Interviewer: A histidine sits between the two cysteines of our target, a bacterial HMA domain-containing protein. The target sequence is: MTTSSTTFSVSGMSCAHCVSAVTRAVQQVDAGANVQVDLDKQTVAVTSGASTDAVKAAIEQAGYPVKSSG

The starting binder, an antibody Fv, is: VH: QVQLVQSGAEVRKPGASVTVSCKTSGYSDADIYIVWVRQAPGQGLEWMGVISLNYDFTYFAQKFKGRVTLTRDTSTSTVFMELSSLRSDDTAIYYCARDEIYLGPDEIYSGIHFWGQGTLVTVSS VL: DIVMTQSPLSLPVTPGEAASISCRSSQSLLDSHGNIFFDWYLQKPGQSPQLLIYLVSNRYTGVPHRFSGSGSGTEFTLKISRVEAEDVGVYYCMQSGHGFTFGQGTKVEIK

The predicted pose of the binder on its target:
Amino acid sequence: MTTSSTTFSVSGMSCAHCVSAVTRAVQQVDAGANVQVDLDKQTVAVTSGASTDAVKAAIEQAGYPVKSSG
Amino acid sequence: QVQLVQSGAEVRKPGASVTVSCKTSGYSDADIYIVWVRQAPGQGLEWMGVISLNYDFTYFAQKFKGRVTLTRDTSTSTVFMELSSLRSDDTAIYYCARDEIYLGPDEIYSGIHFWGQGTLVTVSS
Amino acid sequence: DIVMTQSPLSLPVTPGEAASISCRSSQSLLDSHGNIFFDWYLQKPGQSPQLLIYLVSNRYTGVPHRFSGSGSGTEFTLKISRVEAEDVGVYYCMQSGHGFTFGQGTKVEIK
């Protein structure tokens, strides 16, 4: 079991309902994922055993384009 | 069935800090966000910040960034609002309120469904 | 920041009369998923606020059908078809799509 932490720079997050949407989308990929949303920085920090690509896809499918990750 | 119970009234001097607690009870299928709103005497409603009970998330109105701290104790479903560096114009009734957000495939609902009864904080010399 | 502007700020009414309250936002509240997180609240004298209408036009549980909400984009309206004595208080619009912002309030009172 290997977990990694990735911070995704996204666009279009402005409110609490965005936090709910993004967090649920990531947790559908990895139910144990730790998700921290920062609306000021427009970032989603994810600690997960799922691949970065799978997490990125989940965030984008929730409607939040990913600009970069690190 | 949902309730928000706030701590009692507080009196402080300028420069001090105050903490107001808000315990919520009652089941919901929705995501729960505790929103802090204040109302100065004779004035309207002013949002201060929000904290999630489901996620690691807080967000603050620009006016209050740096002065407001929101924390939670998940074991007791209690949220704490601390306002620091108090001034006389911080005299207000402080409300905690429960914003519920459900984003289902067939149904969406939102809104601040439940409000605490308010906590008067008086700041005077 | 979004500014929410209500009109009128004071609304004296006769019981049985219709009432209408407007709220304008400084920018469109329509999000990319087609949702508008816009609500109406009533604060009766001496009470905490209470939810009336969410997502522009949905009545919250227990809210009488004489209350209706409408609007889109930047312009929103609350209508009370026949005002009753229990409807007095201050009405606030609120958006929650970009932080939380309340309008200034509209005081409805019996004349």
């Amino acid at each position: 079991m290997t977990t990694s932490s990735t911070t995704f720079s996204v666009s279009g997050m402005s409110c609490a309902h965005c936090v709910s949407a993004v967090t649920r989308a990531v947790q559908q990929v990895d139910a144990g994922a730790n998700v921290q949303v920062d609306l000021d920085k427009q970032t989603v920090a994810v600690t997960s055993g799922a691949s970065t690509d799978a997490v990125k896809a989940a965030i984008e499918q929730a409607g939040y384009p990913v600009k970069s990750s690190g | 069935q949902v309730q928000l119970v706030q701590s009692g009234a507080e009196v402080r001097k300028p420069g001090a800090s105050v903490t107001v607690s808000c315990k919520t009870s009652g089941y919901s299928d929705a995501d729960i966000y505790i929103v802090w709103v204040r109302q100065a005497p004779g004035q309207g409603l002013e949002w201060m910040g929000v904290i999630s009970l489901n996620y690691d998330f807080t967000y603050f109105a620009q006016k209050f960034k740096g002065r407001v701290t929101l924390t939670r104790d998940t074991s007791t479903s209690t949220v704490f609002m601390e306002l620091s560096s108090l001034r006389s114009d911080d005299t207000a009734i402080y409300y905690c309120a429960r914003d519920e957000i459900y984003l289902g495939p067939d149904e969406i609902y939102s809104g601040i469904h439940f409000w605490g009864q308010g906590t008067l904080v008086t700041v005077s010399s | 920041d979004i500014v929410m502007t209500q009109s009128p700020l004071s609304l004296p009414v006769t019981p049985g009369e219709a009432a209408s309250i407007s709220c304008r936002s400084s920018q469109s509240l329509l999000d990319s998923h087609g949702n508008i997180f816009f609500d109406w609240y009533l604060q009766k004298p001496g009470q905490s606020p209470q939810l009336l209408i969410y997502l522009v036009s949905n009545r919250y549980t227990g809210v009488p059908h004489r209350f209706s909400g409408s609007g889109s984009g930047t312009e929103f309206t609350l209508k009370i078809s026949r005002v009753e004595a229990e409807d007095v208080g201050v009405y606030y619009c609120m958006q929650s799509g970009h932080g939380f912002t309340f309008g200034q309030g509209t005081k409805v009172e019996i004349k």

How do they meet?

Designer: That histidine, target H17, lies against heavy-chain I101 and light-chain F37. The heavy chain covers its helix and reaches target L39 and D40, while the light chain meets the loops carrying target S14 and A62. All structures here are modelled, so every effect on binding is a prediction, not a measurement.

Numbering is sequential along each chain, and residues without a chain label are the target's. Each trial is compared with the template, the best design so far.

Interviewer: Heavy-chain D31 hydrogen-bonds to S20 and forms a salt bridge with R24, while heavy-chain D56 rests against Q36. Is the binder improved by heavy-chain D31N and D56R?

Designer: It appears not; predicted binding worsens greatly, and no reliable pose emerges. Removing two negative charges and adding a positive one may suit this arginine-bearing surface poorly, but neither replacement can be singled out.

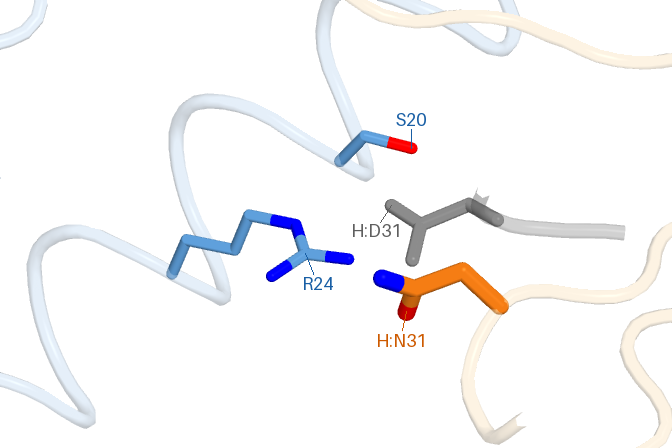
Heavy-chain D31N laid onto the earlier pose near S20 and R24, with the old side chain gray, the new one orange and target residues blue. Only one of the repeated predictions is pictured each time, with dashes for its possible hydrogen bonds; the discussion ignores those that don't recur across predictions.

Interviewer: Heavy-chain L103 touches A21, and light-chain H33 hydrogen-bonds to the A62 backbone. Is the variant with heavy-chain L103G and light-chain H33G a stronger binder?

Designer: No, it is predicted to bind about as well. Neither glycine holds a contact, suggesting that both side chains are dispensable here.

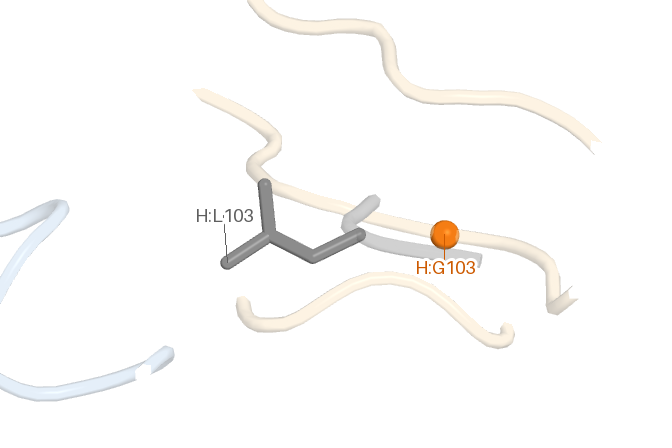
Heavy-chain L103G, with the old binder laid onto the new pose and no target residue close enough to draw.

Interviewer: Light-chain G97 hydrogen-bonds through its backbone to S14. Does light-chain G97N, with light-chain H33E at the A62 contact, sacrifice binding strength?

Designer: No, predicted strength is preserved. The asparagine keeps the backbone bond, which needs no particular side chain. The glutamate only grazes A62, perhaps offset by light-chain S32 settling against G63 and Y64.

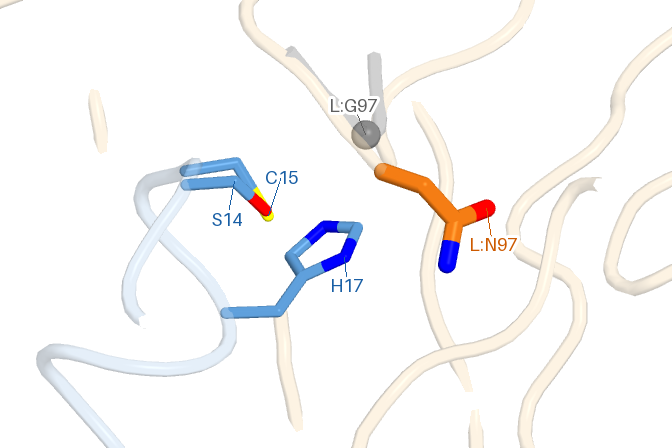
Light-chain G97N beside target S14, C15 and H17.

Interviewer: Heavy-chain E100 has no lasting contact, and heavy-chain L103 meets A21. Is the binder worse than the template after heavy-chain E100D and L103I?

Designer: No, computed binding is about the same, so the starting design remains the template. The isoleucine meets H17 and light-chain H33 gains Y64, while heavy-chain Y55 leaves S20. These conservative replacements seem merely to trade contacts.

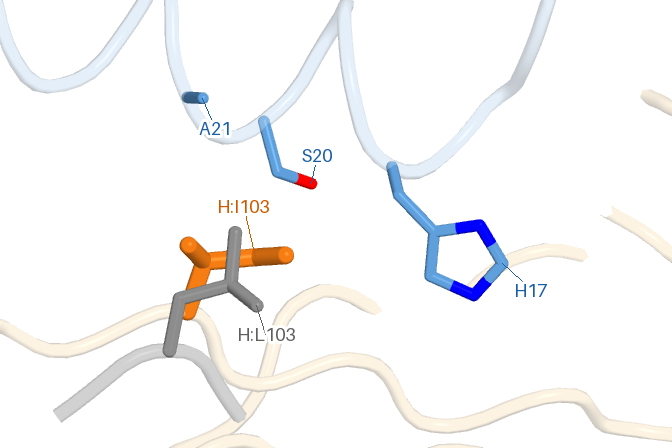
Heavy-chain L103I near target H17, S20 and A21.

Interviewer: Neither heavy-chain D99 nor light-chain S57 steadily touches the target. Do heavy-chain D99Q and light-chain S57P strengthen or weaken the complex?

Designer: They strengthen it in the model, and both enter the template. The glutamine brushes A16 and H17, the proline makes no stable contact, and heavy-chain S110 now touches and hydrogen-bonds to H17. Removing a charge may help the loop settle around the histidine, though the trial cannot separate the replacements.

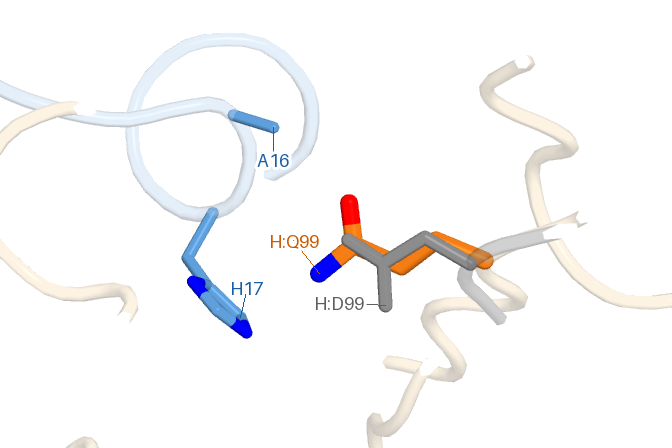
Heavy-chain D99Q near target A16 and H17.

Interviewer: Heavy-chain D56 now touches and hydrogen-bonds to Q36, while light-chain S32 and P57 lack stable contacts. Is the binder improved by heavy-chain D56P with light-chain S32I and P57S?

Designer: It appears so from the prediction, and all three carry forward. Proline rests against Q36 without the hydrogen bond, and isoleucine reaches G63. Light-chain H33 bonds to the A62 backbone, and the light-chain S96 backbone bonds to H17. A stiffer loop and added packing could both contribute.

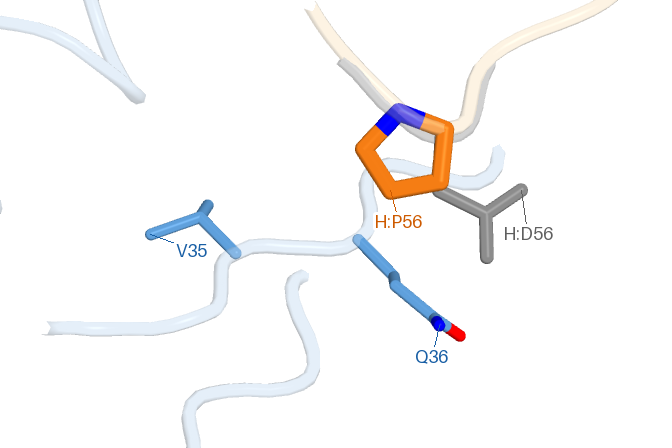
Heavy-chain D56P beside target V35 and Q36.

Interviewer: Heavy-chain L103 touches A21, while light-chain G97 bonds to S14 and light-chain H98 leans on it. Is the variant with heavy-chain L103G and light-chain G97L and H98F stronger?

Designer: No, it is predicted to be weaker. The glycine skims R24 and both light-chain replacements touch S14, but the backbone bond from light-chain position 97 disappears. Heavy-chain Y59 leaves D40, and heavy-chain S110 and light-chain H33 lose their hydrogen bonds. Since that glycine is tolerated in an earlier trial, hydrophobic bulk beside polar S14 seems the likelier cause.

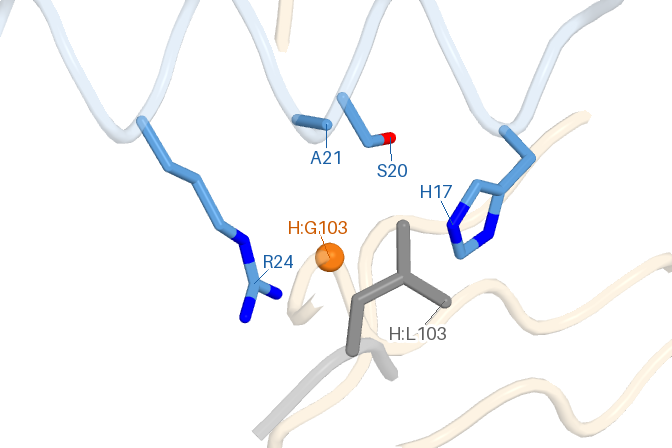
Heavy-chain L103G with target H17, S20, A21 and R24.

Interviewer: Heavy-chain F57 covers A16, V19 and L39, and light-chain F37 lies against H17. Do heavy-chain F57L and light-chain F37L sacrifice strength?

Designer: Yes, a great deal of predicted strength. The leucines keep those partners except A16. Heavy-chain Y55 gains V19 and light-chain H33 presses against A62, but the R24 salt bridge and the hydrogen bonds to H17 vanish. Flat rings may seat the binder in a way that leucines cannot.

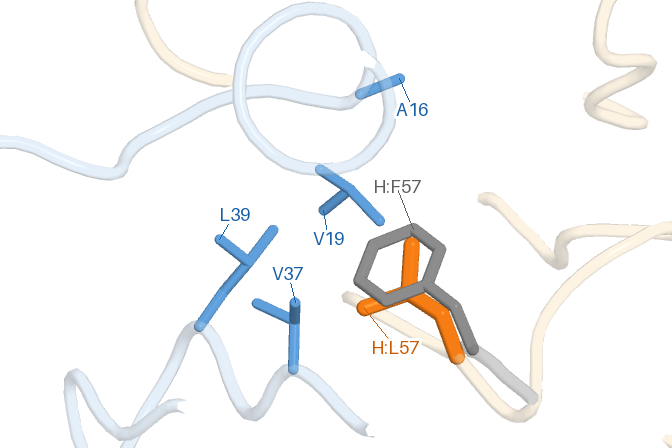
Heavy-chain F57L among target A16, V19, V37 and L39.

Interviewer: Light-chain I32 touches G63, and light-chain F100 has no regular partner. Is the binder worse than the template after light-chain I32R and F100Y?

Designer: No, it is predicted to bind better, and both join the template. Arginine hydrogen-bonds to the G12 and G63 backbones and lies against both residues and Y64. Tyrosine only brushes A16. A long donor reaching exposed backbone oxygens plausibly explains the gain, though the tyrosine may contribute.

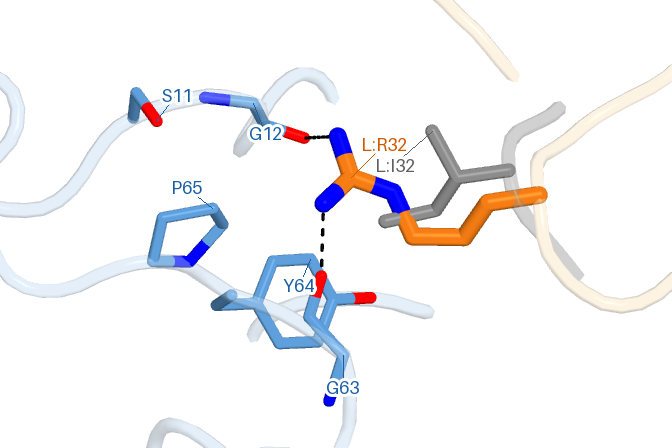
Light-chain I32R with target S11, G12, G63, Y64 and P65.

Interviewer: Heavy-chain D31 bonds to S20, heavy-chain Y102 holds no contact, and the light-chain S96 backbone bonds to H17. Do heavy-chain D31Y and Y102F with light-chain S96T strengthen or weaken the complex?

Designer: They weaken the modelled complex. The new tyrosine lies on S20 and R24 without a hydrogen bond. Threonine bonds to H17, but heavy-chain S110 no longer does, and packing shifts elsewhere. The new contacts may not repay the lost polar bonds.

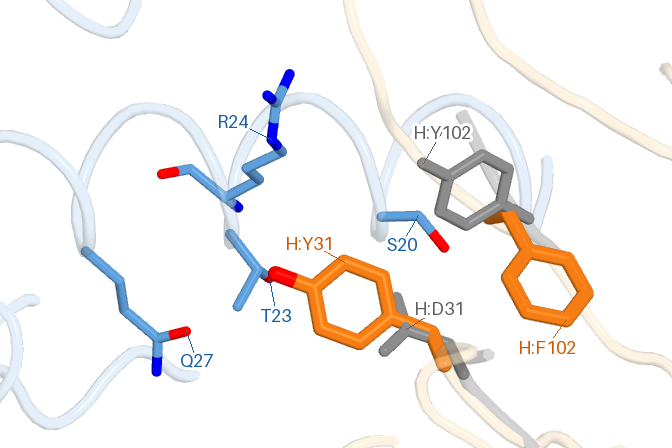
Heavy-chain D31Y and Y102F with target S20, T23, R24 and Q27.

Interviewer: Heavy-chain Y33 rests on A16 and hydrogen-bonds to the A16 and S20 backbones and the S20 side chain. Is the binder improved by heavy-chain Y33R, with light-chain S96D at the H17 contact?

Designer: It appears not; predicted binding is far worse, with no dependable pose. Burying new charges against this helix may be costly, as may losing the tyrosine.

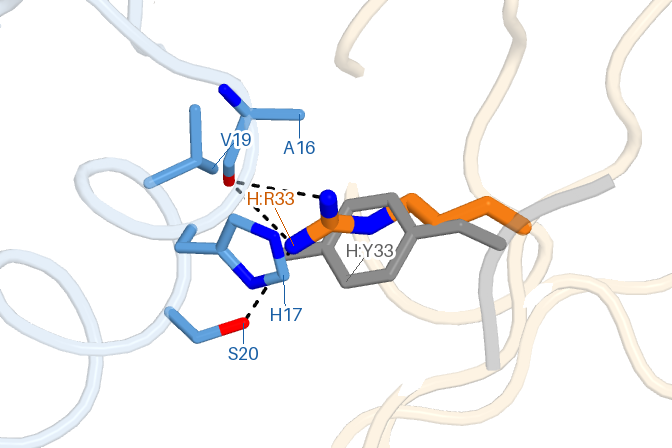
Heavy-chain Y33R near target A16, H17, V19 and S20.

Interviewer: Heavy-chain F57 covers V19 and L39, and heavy-chain S110 bonds to H17. Is the heavy-chain F57L and S110R variant stronger?

Designer: No, it is expected to be weaker. Leucine keeps both partners and heavy-chain L103 gains R24, but the new arginine finds no stable contact, and light-chain S96 also loses H17. Arginine may be too long for serine's place, and the missing ring may matter too.

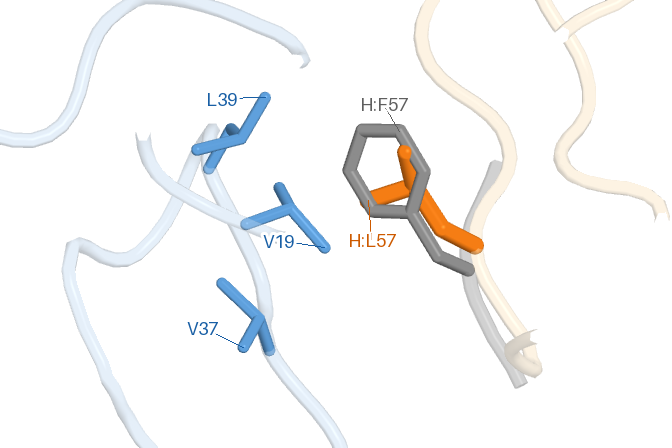
Heavy-chain F57L beside target V19, V37 and L39.

Interviewer: Heavy-chain Q99 brushes A16 and H17, and light-chain H98 leans on S14. Do heavy-chain Q99L and light-chain H98D sacrifice strength?

Designer: Yes, predicted strength falls. Aspartate still meets S14, but leucine grazes only A16, and light-chain S96 loses its H17 bond. The histidine may prefer a polar neighbour, although the added charge could also be responsible.

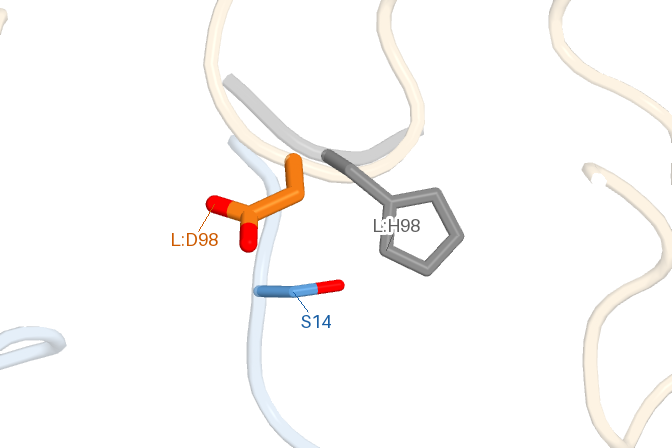
Light-chain H98D beside target S14.

Interviewer: Heavy-chain P56 touches Q36, heavy-chain Q99 skims A16 and H17, and light-chain Y100 skims A16. Is the binder worse after heavy-chain P56D and Q99F with light-chain Y100F?

Designer: Yes, it binds worse in the prediction. Aspartate keeps Q36, heavy-chain F99 meets H17, and light-chain F100 has no lasting contact. Two earlier replacements are undone, but the contacts do not explain the decline.

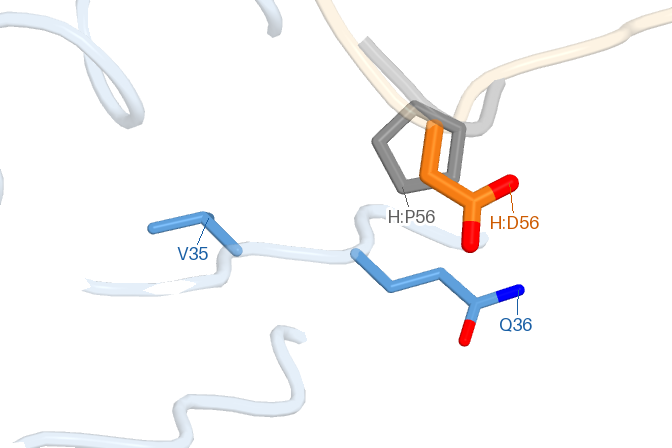
Heavy-chain P56D beside target V35 and Q36.

Interviewer: Heavy-chain Y33 bonds to A16 and S20, and heavy-chain L103 covers S20 and A21. Do heavy-chain Y33T and L103T strengthen or weaken the complex?

Designer: They are predicted to weaken it. Heavy-chain T33 loses contact, heavy-chain T103 only skims the helix, and light-chain S96 loses H17. Threonine seems too short to stand in for tyrosine, despite new contacts from heavy-chain Y55 and F57.

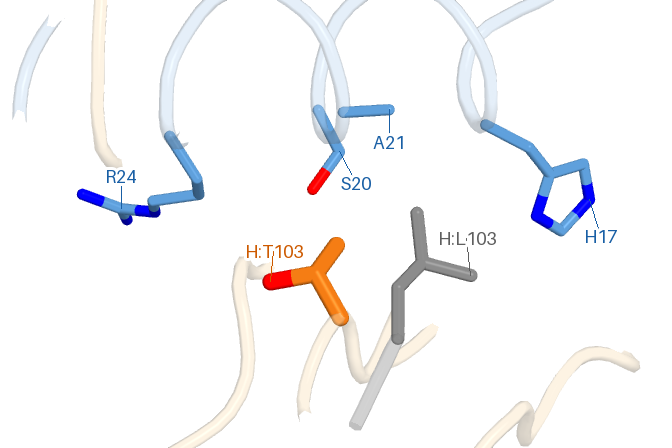
Heavy-chain L103T near target H17, S20, A21 and R24.

Interviewer: Heavy-chain F57A, Y102Q and L103Y change the ring on V19 and L39, a residue without stable contacts, and the leucine on S20 and A21. Do they improve the binder?

Designer: It appears not; computed binding worsens sharply. Alanine scarcely reaches V19 and V37, tyrosine just brushes H17, and glutamine holds nothing. Uncovering the hydrophobic patch is a likely cause.

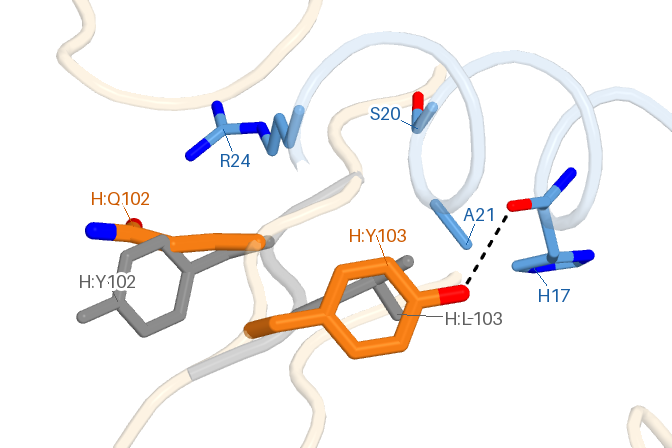
Heavy-chain L103Y and Y102Q with target H17, S20, A21 and R24.

Interviewer: Heavy-chain Y33P and Y102V replace the tyrosine bonded to A16 and S20 and another with no regular partner. Is this variant stronger?

Designer: No, it is predicted to be far weaker, and its placement is uncertain. Proline lacks the aromatic ring and hydroxyl and may distort the loop, though the valine's share is unknown.

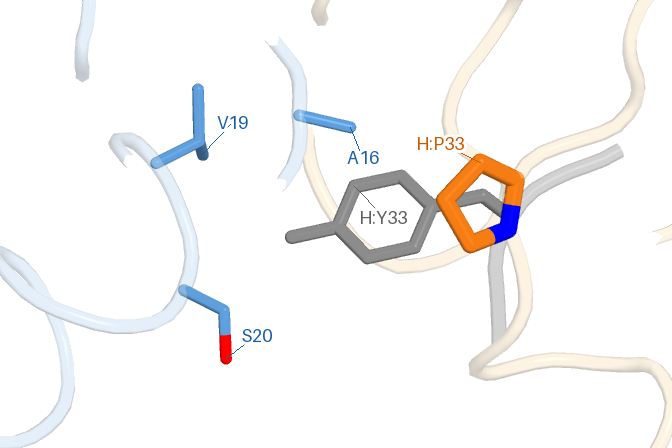
Heavy-chain Y33P near target A16, V19 and S20.

Interviewer: Light-chain F37 lies against H17, and light-chain G99 bonds to S14, backbone to backbone. Do light-chain F37S and G99V sacrifice strength?

Designer: Yes, modelled strength drops. Valine keeps the backbone bond, but serine hardly reaches H17, which loses its bonds to heavy-chain S110 and light-chain S96. Light-chain H33 leaves Y64, and new contacts with D40 and R24 do not compensate. The ring may position the histidine for its partners.

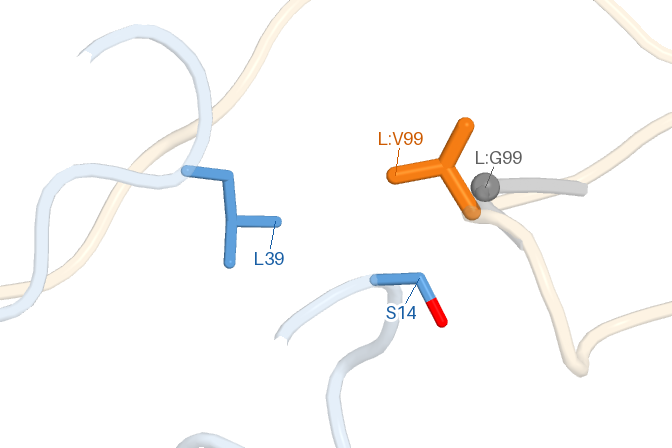
Light-chain G99V with target S14 and L39.

Interviewer: Which design comes out best?

Designer: The one carrying heavy-chain D56P and D99Q with light-chain S32R, reached through isoleucine, and light-chain F100Y. It is predicted to bind far better than the start, with a confidently modelled interface. Its sequence is: VH: QVQLVQSGAEVRKPGASVTVSCKTSGYSDADIYIVWVRQAPGQGLEWMGVISLNYPFTYFAQKFKGRVTLTRDTSTSTVFMELSSLRSDDTAIYYCARQEIYLGPDEIYSGIHFWGQGTLVTVSS VL: DIVMTQSPLSLPVTPGEAASISCRSSQSLLDRHGNIFFDWYLQKPGQSPQLLIYLVSNRYTGVPHRFSGSGSGTEFTLKISRVEAEDVGVYYCMQSGHGYTFGQGTKVEIK

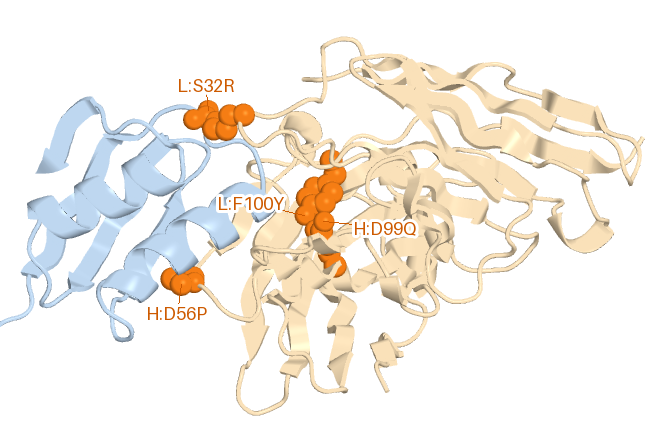
The final complex, with the target pale blue, the binder pale orange and side chains that differ from the start as orange spheres.

Interviewer: What does this target want from a binder?

Designer: The predictions favor enclosing H17 with an aromatic ring at light-chain 37, hydrophobic heavy-chain I101, and hydrogen bonds from small heavy-chain S110 and the light-chain S96 backbone. Neutral, polar heavy-chain Q99 sits nearby. They also favor tyrosine at heavy-chain 33 for A16 and S20, aspartate at heavy-chain 31 for S20, and phenylalanine at heavy-chain 57 over V19 and L39.

At the edges, the best design has proline at heavy-chain 56 against Q36, arginine at light-chain 32 bridging G12 and G63, and backbone bonds from light-chain 97 and 99 to S14. Heavy-chain 103 and light-chain 33 look more forgiving.

The predictions argue against shrinking the contacting aromatics, putting charges beside H17 or crowding S14 with hydrophobic bulk. Because the replacements come in groups, each preference remains an inference.